Engineer: A tyrosine stands on the target's helical face, beside a strand with an exposed edge. What protein is this site part of?

Analyst: A HicB family antitoxin from a Streptomyces type II toxin-antitoxin system, possibly just one domain of it. The binder is a nanobody. Every structure here is predicted, and every effect on binding is a computed judgement of the interface, with nothing measured.

Engineer: The target sequence is MTIKVSAVVSHESPWWVARCVEAEVSSQGTSEQEALENLKDAVEAYLKAEPILTLDEPPRLEEIEVGS

The starting nanobody is QVQLQESGGGLVQAGGSLRLSCAASGRGFSIYLMGWYRQAPGKERELVATITSSGIINYADSVRGRFTIARDNAKNTVYLQMNSLNPEDTAVYYCNALVRQPGESGKFAYWGQGTQVTVSS

Computed backbone of the complex, before any changes:
Amino acid sequence: MTIKVSAVVSHESPWWVARCVEAEVSSQGTSEQEALENLKDAVEAYLKAEPILTLDEPPRLEEIEVGS
Amino acid sequence: QVQLQESGGGLVQAGGSLRLSCAASGRGFSIYLMGWYRQAPGKERELVATITSSGIINYADSVRGRFTIARDNAKNTVYLQMNSLNPEDTAVYYCNALVRQPGESGKFAYWGQGTQVTVSS
């Protein structure tokens, strides 16, 4: 059985950073694919030690306006 | 930033043993979990073993009974004792550390550069 979790990816040169919202685990790589692969492995290791996610619904991405 | 340095890889005959080490260095982080992954040519990276700061250990089924993970919390170092090696264990072995800053719930995973283990028949 597999579960789906959400990842937010950002380019923070020279790294790509991937953050899993449900587990509060992040990782990085030199490409988007590498960052996501690293994140997947890290979340799997984390869940073997801590098999509880903190969110009961998938997170949503929303835009908000802020002053500049 | 946490930096990870693996050592102990090399060439060994089937039935032999190797001990890998991985030292984490950096400022002001607590390590939640350290572990080892491996990747053989043409295969996906797979988890080998992990150990948490509290001593919870997990092994992949393929290495259980042959490999032993241990850690030295004072040195932020993890070890992997690999016994009864066979050619299927040939891979690049990567160290991993899941790190938390004091007062934060979030964790960041850092990866080493890898060390080659080659098991010949």

Numbering is sequential along each chain, with no antibody scheme. How do they meet?

Analyst: The nanobody's CDR3 pairs backbone to backbone with target Glu24 and Ser26. Its framework and CDR1 meet the stretch from target Asn38 to Glu50, which includes that tyrosine, Tyr46. Each variant edits the parent sequence, meaning the best nanobody so far, and is compared with it.

Engineer: Take glycine 106 to lysine with alanine 109 to histidine, both in CDR3. Gly106 grazes target Glu24, while Ala109's backbone hydrogen-bonds to target Ser26 and Ser27.

Analyst: This variant is expected to be a much weaker binder, and it has no reliable pose. The strand pairing may be disturbed, but either edit could be responsible.

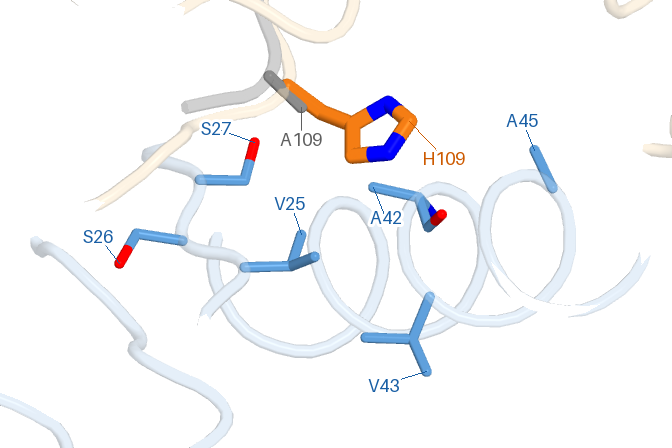
Alanine 109 to histidine, overlaid on the parent pose near target Ser26, Ser27 and Ala42, with the old side chain gray, the new one orange and target residues blue. These views use one predicted model apiece and draw its polar contacts as dashes; the text goes by what most predictions agree on, which may be fewer bonds.

Engineer: What about serine 105 to threonine with phenylalanine 108 to tryptophan? In CDR3, Ser105 brushes target Glu24, and Phe108 lies across target Val17, Ser26, Ser27 and Gln28.

Analyst: The modelled interaction gets far weaker. With no trustworthy placement, contacts cannot explain the loss or separate the edits.

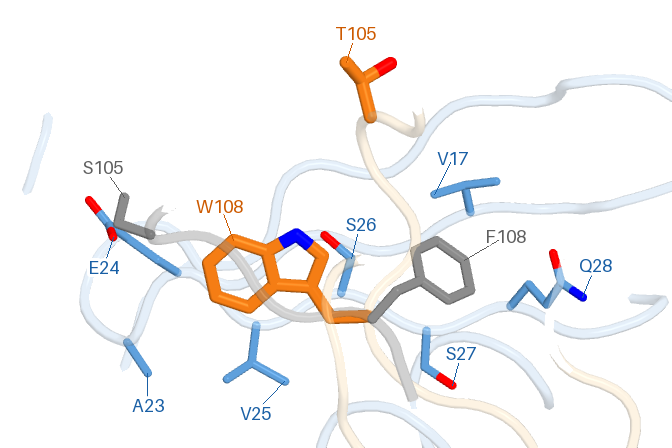
Phenylalanine 108 to tryptophan and serine 105 to threonine, overlaid on the parent pose by target Val17, Glu24 and Ser26.

Engineer: And phenylalanine 108 to threonine alone, at that same strand patch?

Analyst: It is expected to hurt badly, leaving the pose uncertain. Threonine is probably too small to cover the surface that the ring covers.

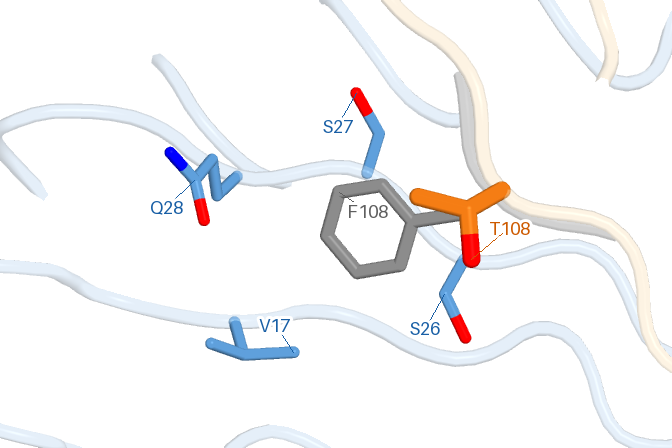
Phenylalanine 108 to threonine, with target Val17, Ser26, Ser27 and Gln28.

Engineer: Suppose phenylalanine 108 to glycine comes with leucine 98 to methionine. Leu98, also in CDR3, rests against target Val25 and Tyr46.

Analyst: A much weaker binder is predicted, with no dependable pose. Losing the ring is a plausible cause, given the threonine result, though methionine's share is unknown.

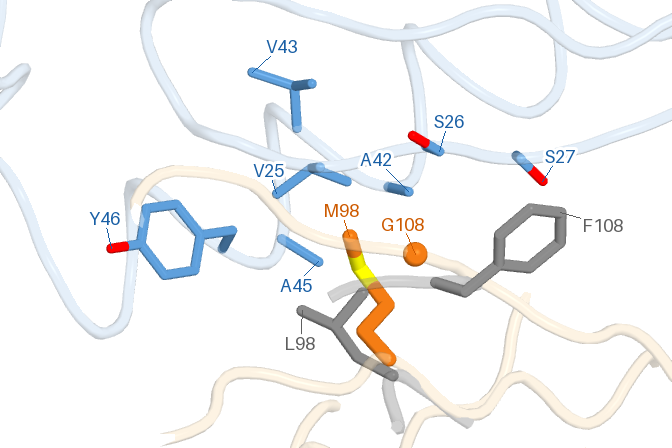
Phenylalanine 108 to glycine and leucine 98 to methionine, overlaid on the parent pose near target Val25, Ser26 and Tyr46.

Engineer: How about lysine 107 to leucine? This CDR3 lysine pairs its backbone with target Glu24 and Ser26 and leans on target Tyr46.

Analyst: The modelled interaction gets stronger, and this becomes the parent sequence. Leu107 keeps those contacts and adds target Val25. A nonpolar side chain likely suits that greasy spot better than a charged one.

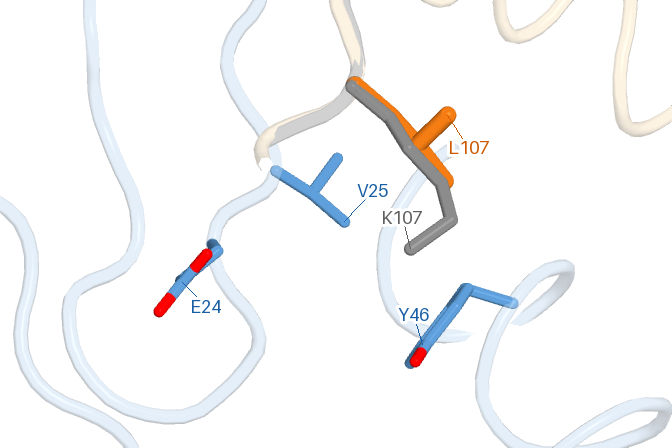
Lysine 107 to leucine, beside target Glu24, Val25 and Tyr46.

Engineer: In CDR2, Asn58 sits against target Lys48. What does asparagine 58 to glutamate do?

Analyst: Predicted binding is essentially unchanged, so the parent sequence stays. Glu58 touches the same lysine without forming a salt bridge, which may be why the opposite charge brings nothing.

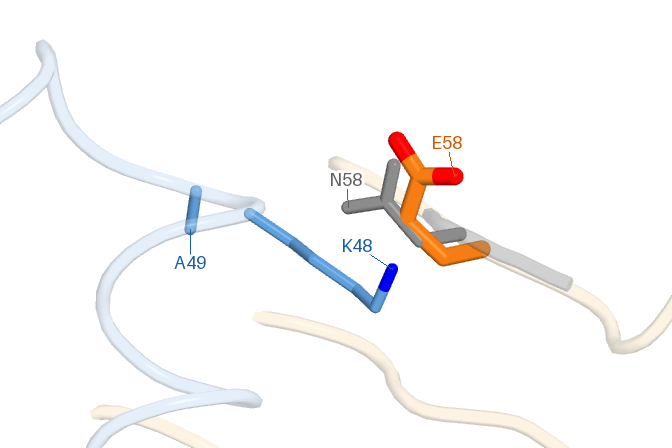
Asparagine 58 to glutamate, near target Lys48 and Ala49.

Engineer: Now combine tyrosine 32 to leucine, serine 105 to arginine and alanine 109 to leucine. Tyr32, in CDR1, touches target Tyr46 and hydrogen-bonds to Glu50. Ser105 hydrogen-bonds to target Glu24, and Ala109 holds target Ser26 and Ser27.

Analyst: Together they are expected to hurt a great deal. Leu32 meets target Ala49 instead, Arg105 makes a salt bridge with target Glu24, and Leu109 reaches target Asp41 and Ala42. However, framework Tyr37 and Trp111 lose hydrogen bonds to target Asp41 and Ser27. The nanobody may be shifting, with no single edit clearly to blame.

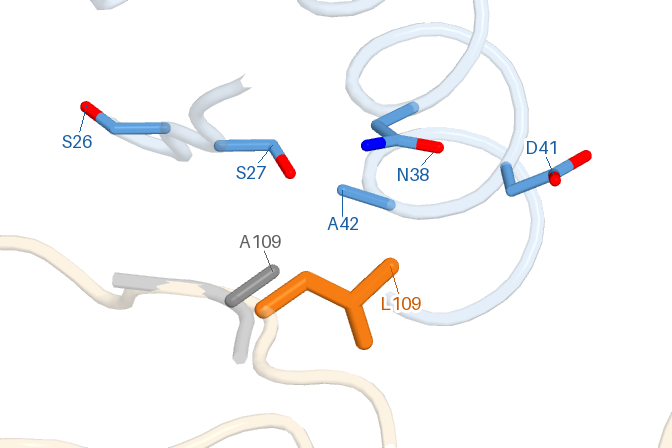
Alanine 109 to leucine, among target Ser26, Ser27, Asp41 and Ala42.

Engineer: Consider leucine 98 to serine with leucine 107 to tryptophan. Both leucines touch target Tyr46, and Leu107 also touches Val25.

Analyst: The modelled interaction weakens sharply, and no convincing pose emerges. Serine may leave a hollow, or tryptophan may crowd the paired strand.

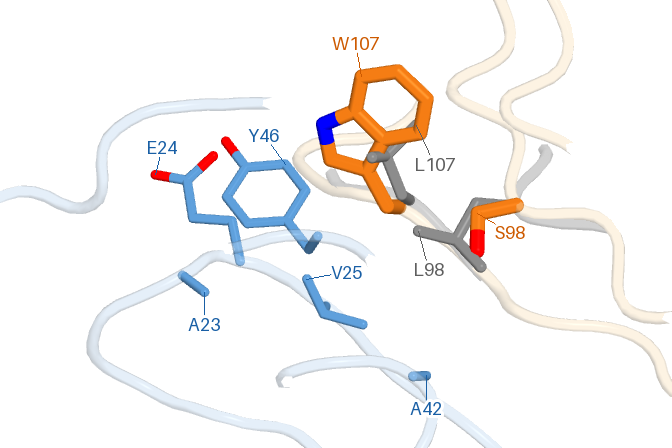
Leucine 107 to tryptophan and leucine 98 to serine, near target Glu24, Val25 and Tyr46.

Engineer: Phe108 still spans target Val17 and Ser26 through Gln28. What of phenylalanine 108 to isoleucine?

Analyst: That is expected to be a far weaker binder. Ile108 only skims target Ser26, and the nanobody's Ala109 loses its hydrogen bond to target Ser27. Being hydrophobic seems insufficient here without a broad, flat ring.

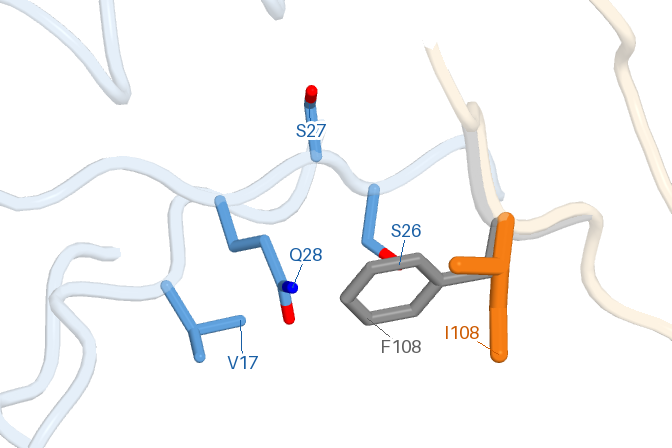
Phenylalanine 108 to isoleucine, over target Val17, Ser26, Ser27 and Gln28.

Engineer: Take asparagine 58 to glutamine, glycine 106 to histidine and phenylalanine 108 to threonine. The old residues touch target Lys48, the edge of Glu24 and the strand patch, respectively.

Analyst: Predicted binding falls steeply. Gln58 stays on target Lys48, His106 meets target Glu24 and Val25, and both His106 and Thr108 hydrogen-bond to target Ser26. These gains apparently cannot replace the ring's packing.

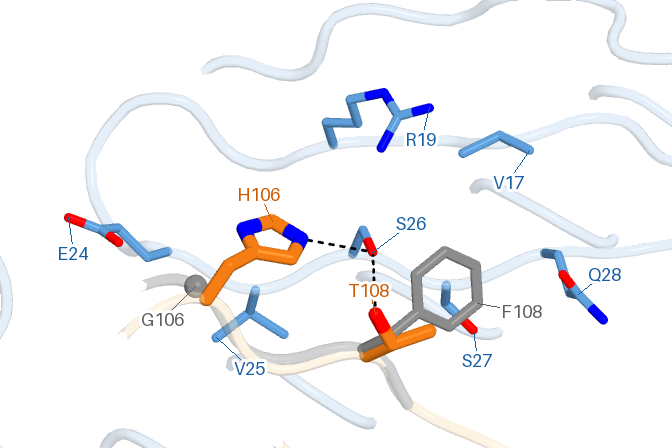
Phenylalanine 108 to threonine and glycine 106 to histidine, with target Val17, Glu24, Val25 and Ser26.

Engineer: And asparagine 58 to tyrosine with alanine 109 to phenylalanine? Asn58 contacts target Lys48, and Ala109 contacts target Ser26 and Ser27.

Analyst: The pair is expected to help, and both edits enter the parent sequence. Tyr58 lies on target Lys48. Phe109 keeps the backbone bond to target Ser26 and trades Ser27 for Asp41 and Ala42. Framework Leu47 gains target Ala45, while Trp111 loses its bond to target Ser27. Filling the space between strand and helix may contribute, but leucine made similar contacts in a losing variant, and neither edit is isolated.

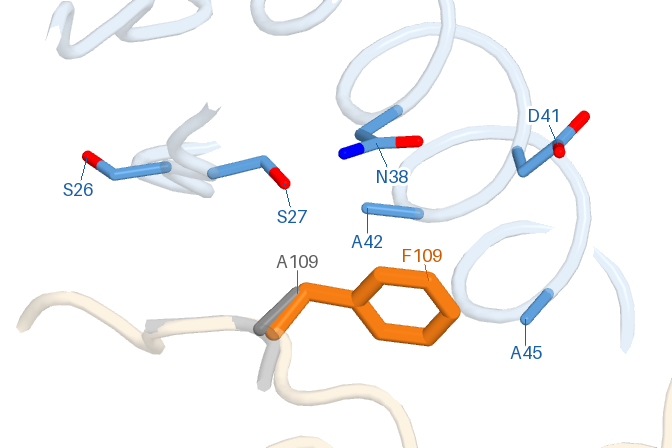
Alanine 109 to phenylalanine, between target Ser26, Asp41 and Ala42.

Engineer: Leu33 in CDR1 rests on target Ala45. How does leucine 33 to isoleucine fare?

Analyst: A weaker binder is expected. Ile33 touches target Ala49 instead, and framework Leu47 and Trp111 lose their packing on target Ala45 and Asn38. Branching nearer the backbone may alter how the helix is seated.

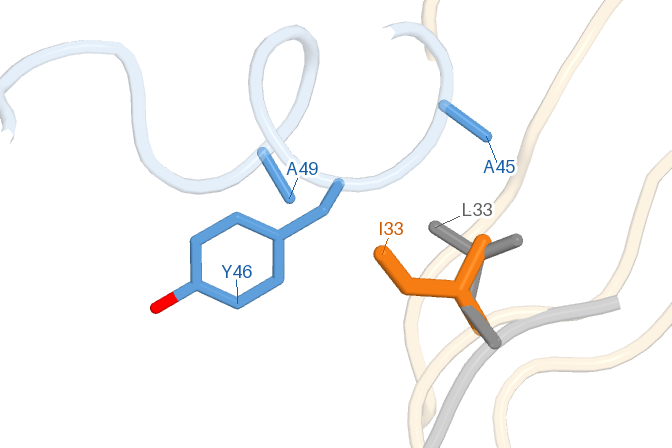
Leucine 33 to isoleucine, by target Ala45, Tyr46 and Ala49.

Engineer: In CDR2, take threonine 52 to glutamate with tyrosine 58 to histidine. Thr52 hardly reaches target Ala49, and Tyr58 covers target Lys48.

Analyst: The modelled interaction gets much weaker. Glu52 presses on target Ala49, His58 remains on target Lys48, and framework Leu47 leaves target Ala45. A charge against alanine could be costly, but the contacts explain little of so large a drop.

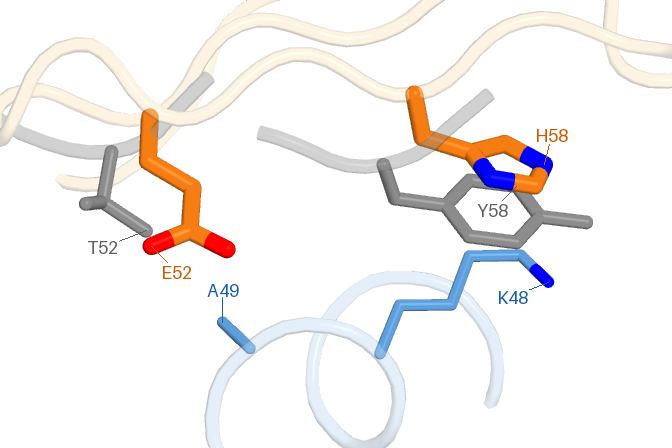
Tyrosine 58 to histidine and threonine 52 to glutamate, beside target Lys48 and Ala49.

Engineer: What about leucine 33 to tyrosine, tyrosine 58 to tryptophan and phenylalanine 109 to proline? Leu33 meets target Ala45, Tyr58 meets target Lys48, and Phe109 meets target Ser26, Asp41 and Ala42.

Analyst: They are expected to hurt severely, and the pose is unresolved. Proline lacks the backbone NH used in strand pairing, making it a suspect, though the two bulkier rings could also interfere.

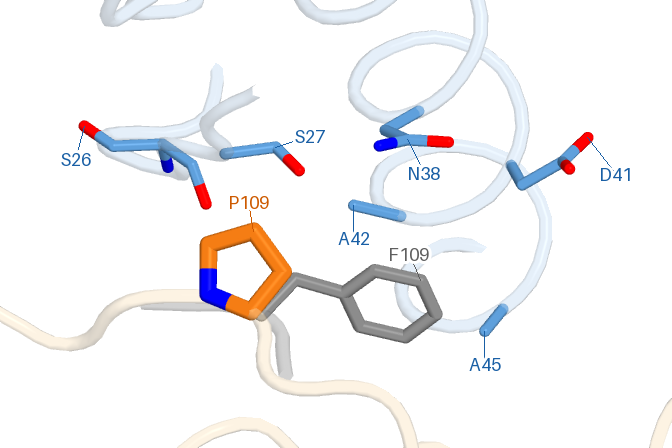
Phenylalanine 109 to proline, overlaid on the parent pose near target Ser26, Asp41 and Ala42.

Engineer: Then tyrosine 58 to aspartate, leucine 107 to valine and phenylalanine 108 to tyrosine? The old side chains lie on target Lys48, Tyr46 and the strand patch, respectively.

Analyst: This is predicted to be a much weaker binder. Asp58 forms a salt bridge with target Lys48, and Val107 keeps the pairing while touching target Val25 and Tyr46. Tyr108 retains only target Val17 and Ser26, and framework Leu47 loses target Ala45. Lost packing may outweigh the charge pair.

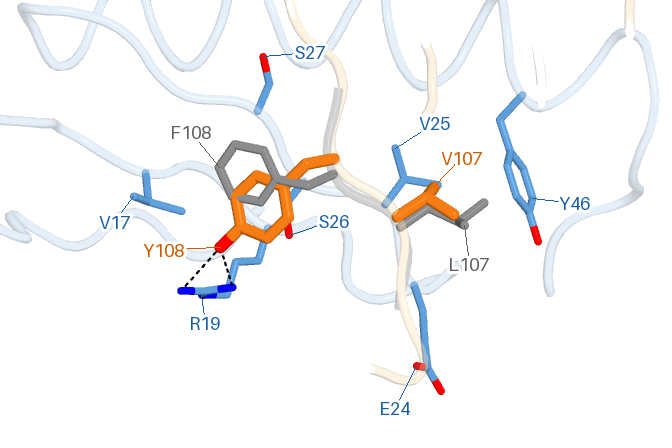
Phenylalanine 108 to tyrosine and leucine 107 to valine, with target Val17, Val25, Ser26 and Tyr46.

Engineer: Pair phenylalanine 108 to tyrosine with phenylalanine 109 to alanine. One ring covers the target's strand patch, the other its Asp41 and Ala42.

Analyst: The modelled interaction gets weaker. Tyr108 touches only target Ser26. Ala109 keeps its backbone bond but leaves the helix for target Ser27. Both positions lose contacts, so either could account for it.

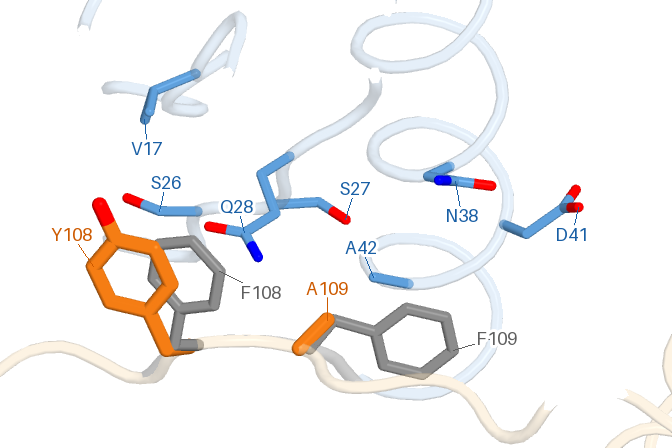
Phenylalanine 109 to alanine and phenylalanine 108 to tyrosine, near target Ser26, Ser27, Asp41 and Ala42.

Engineer: What does phenylalanine 108 to tryptophan do alone, starting from contacts with target Val17, Ser26, Ser27 and Gln28?

Analyst: Expected binding stays about level, and the parent sequence is kept. Trp108 exchanges target Gln28 for Arg19 and seems to give comparable cover. Its earlier failure may therefore reflect threonine 105 or the different parent sequence.

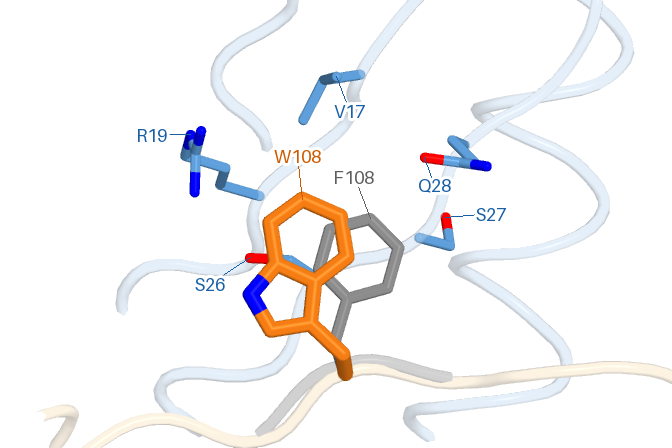
Phenylalanine 108 to tryptophan, over target Val17, Arg19, Ser26 and Ser27.

Engineer: Take tyrosine 32 to glutamate, leucine 98 to tryptophan and phenylalanine 108 to tryptophan. Tyr32 touches target Tyr46 and hydrogen-bonds to Glu50, Leu98 touches target Tyr46, and Phe108 covers the strand patch.

Analyst: This variant is expected to be a stronger binder and becomes the parent sequence. Trp98 packs against target Val25, Ala42, Ala45 and Tyr46 and hydrogen-bonds to the Ala42 backbone. Trp108 covers target Val17 and Ser26, and the nanobody's Phe109 and Trp111 gain contacts with target Asn38. Glu32 sits near the like-charged target Glu50, a possible liability. Trp98 filling the groove is the likeliest source of the gain, though it is not isolated.

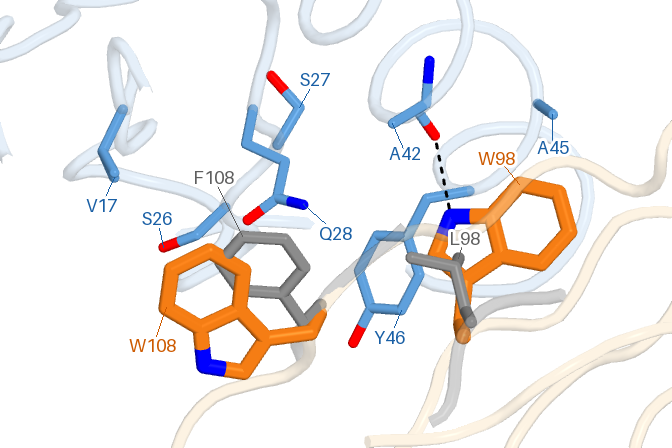
Leucine 98 to tryptophan and phenylalanine 108 to tryptophan, among target Val17, Ser26, Ala42, Ala45 and Tyr46.

Engineer: Which design is best overall?

Analyst: That one, carrying Glu32, Tyr58, Trp98, Leu107, Trp108 and Phe109. Its interface is confidently modelled, and it is expected to be a far stronger binder than the start.

Its sequence is QVQLQESGGGLVQAGGSLRLSCAASGRGFSIELMGWYRQAPGKERELVATITSSGIIYYADSVRGRFTIARDNAKNTVYLQMNSLNPEDTAVYYCNAWVRQPGESGLWFYWGQGTQVTVSS

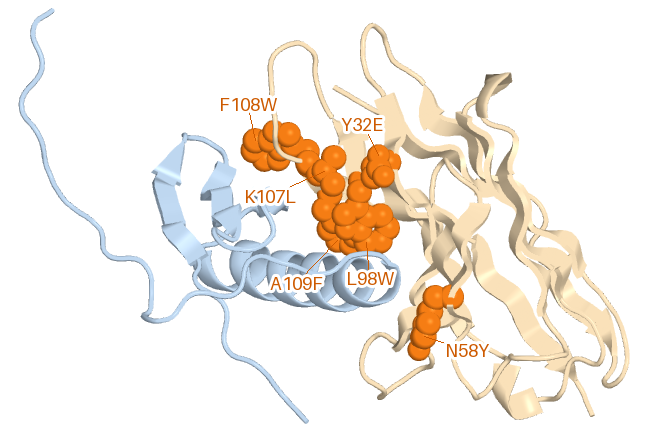
The final complex, with the target pale blue, the nanobody pale orange and side chains that differ from the start as orange spheres.

Engineer: So what does this target want from a binder?

Analyst: The predictions favor backbone pairing from nanobody positions 107 and 109 to target Glu24 and Ser26, surrounded by hydrophobic packing. That means leucine at 107 against target Tyr46, and phenylalanine or tryptophan at 108 over target Val17 and Ser26. Tryptophan at 98, phenylalanine at 109 and tyrosine at 58 suit the helix, although each arrives with other edits. Framework Tyr37, Arg45 and Trp111, never edited, hold target Asn38 and Asp41.

The predictions argue against small or branched side chains at nanobody position 108, isoleucine at 33 and, less directly, proline at 109. They give no sign that an added salt bridge to target Glu24 or Lys48 makes up for lost packing.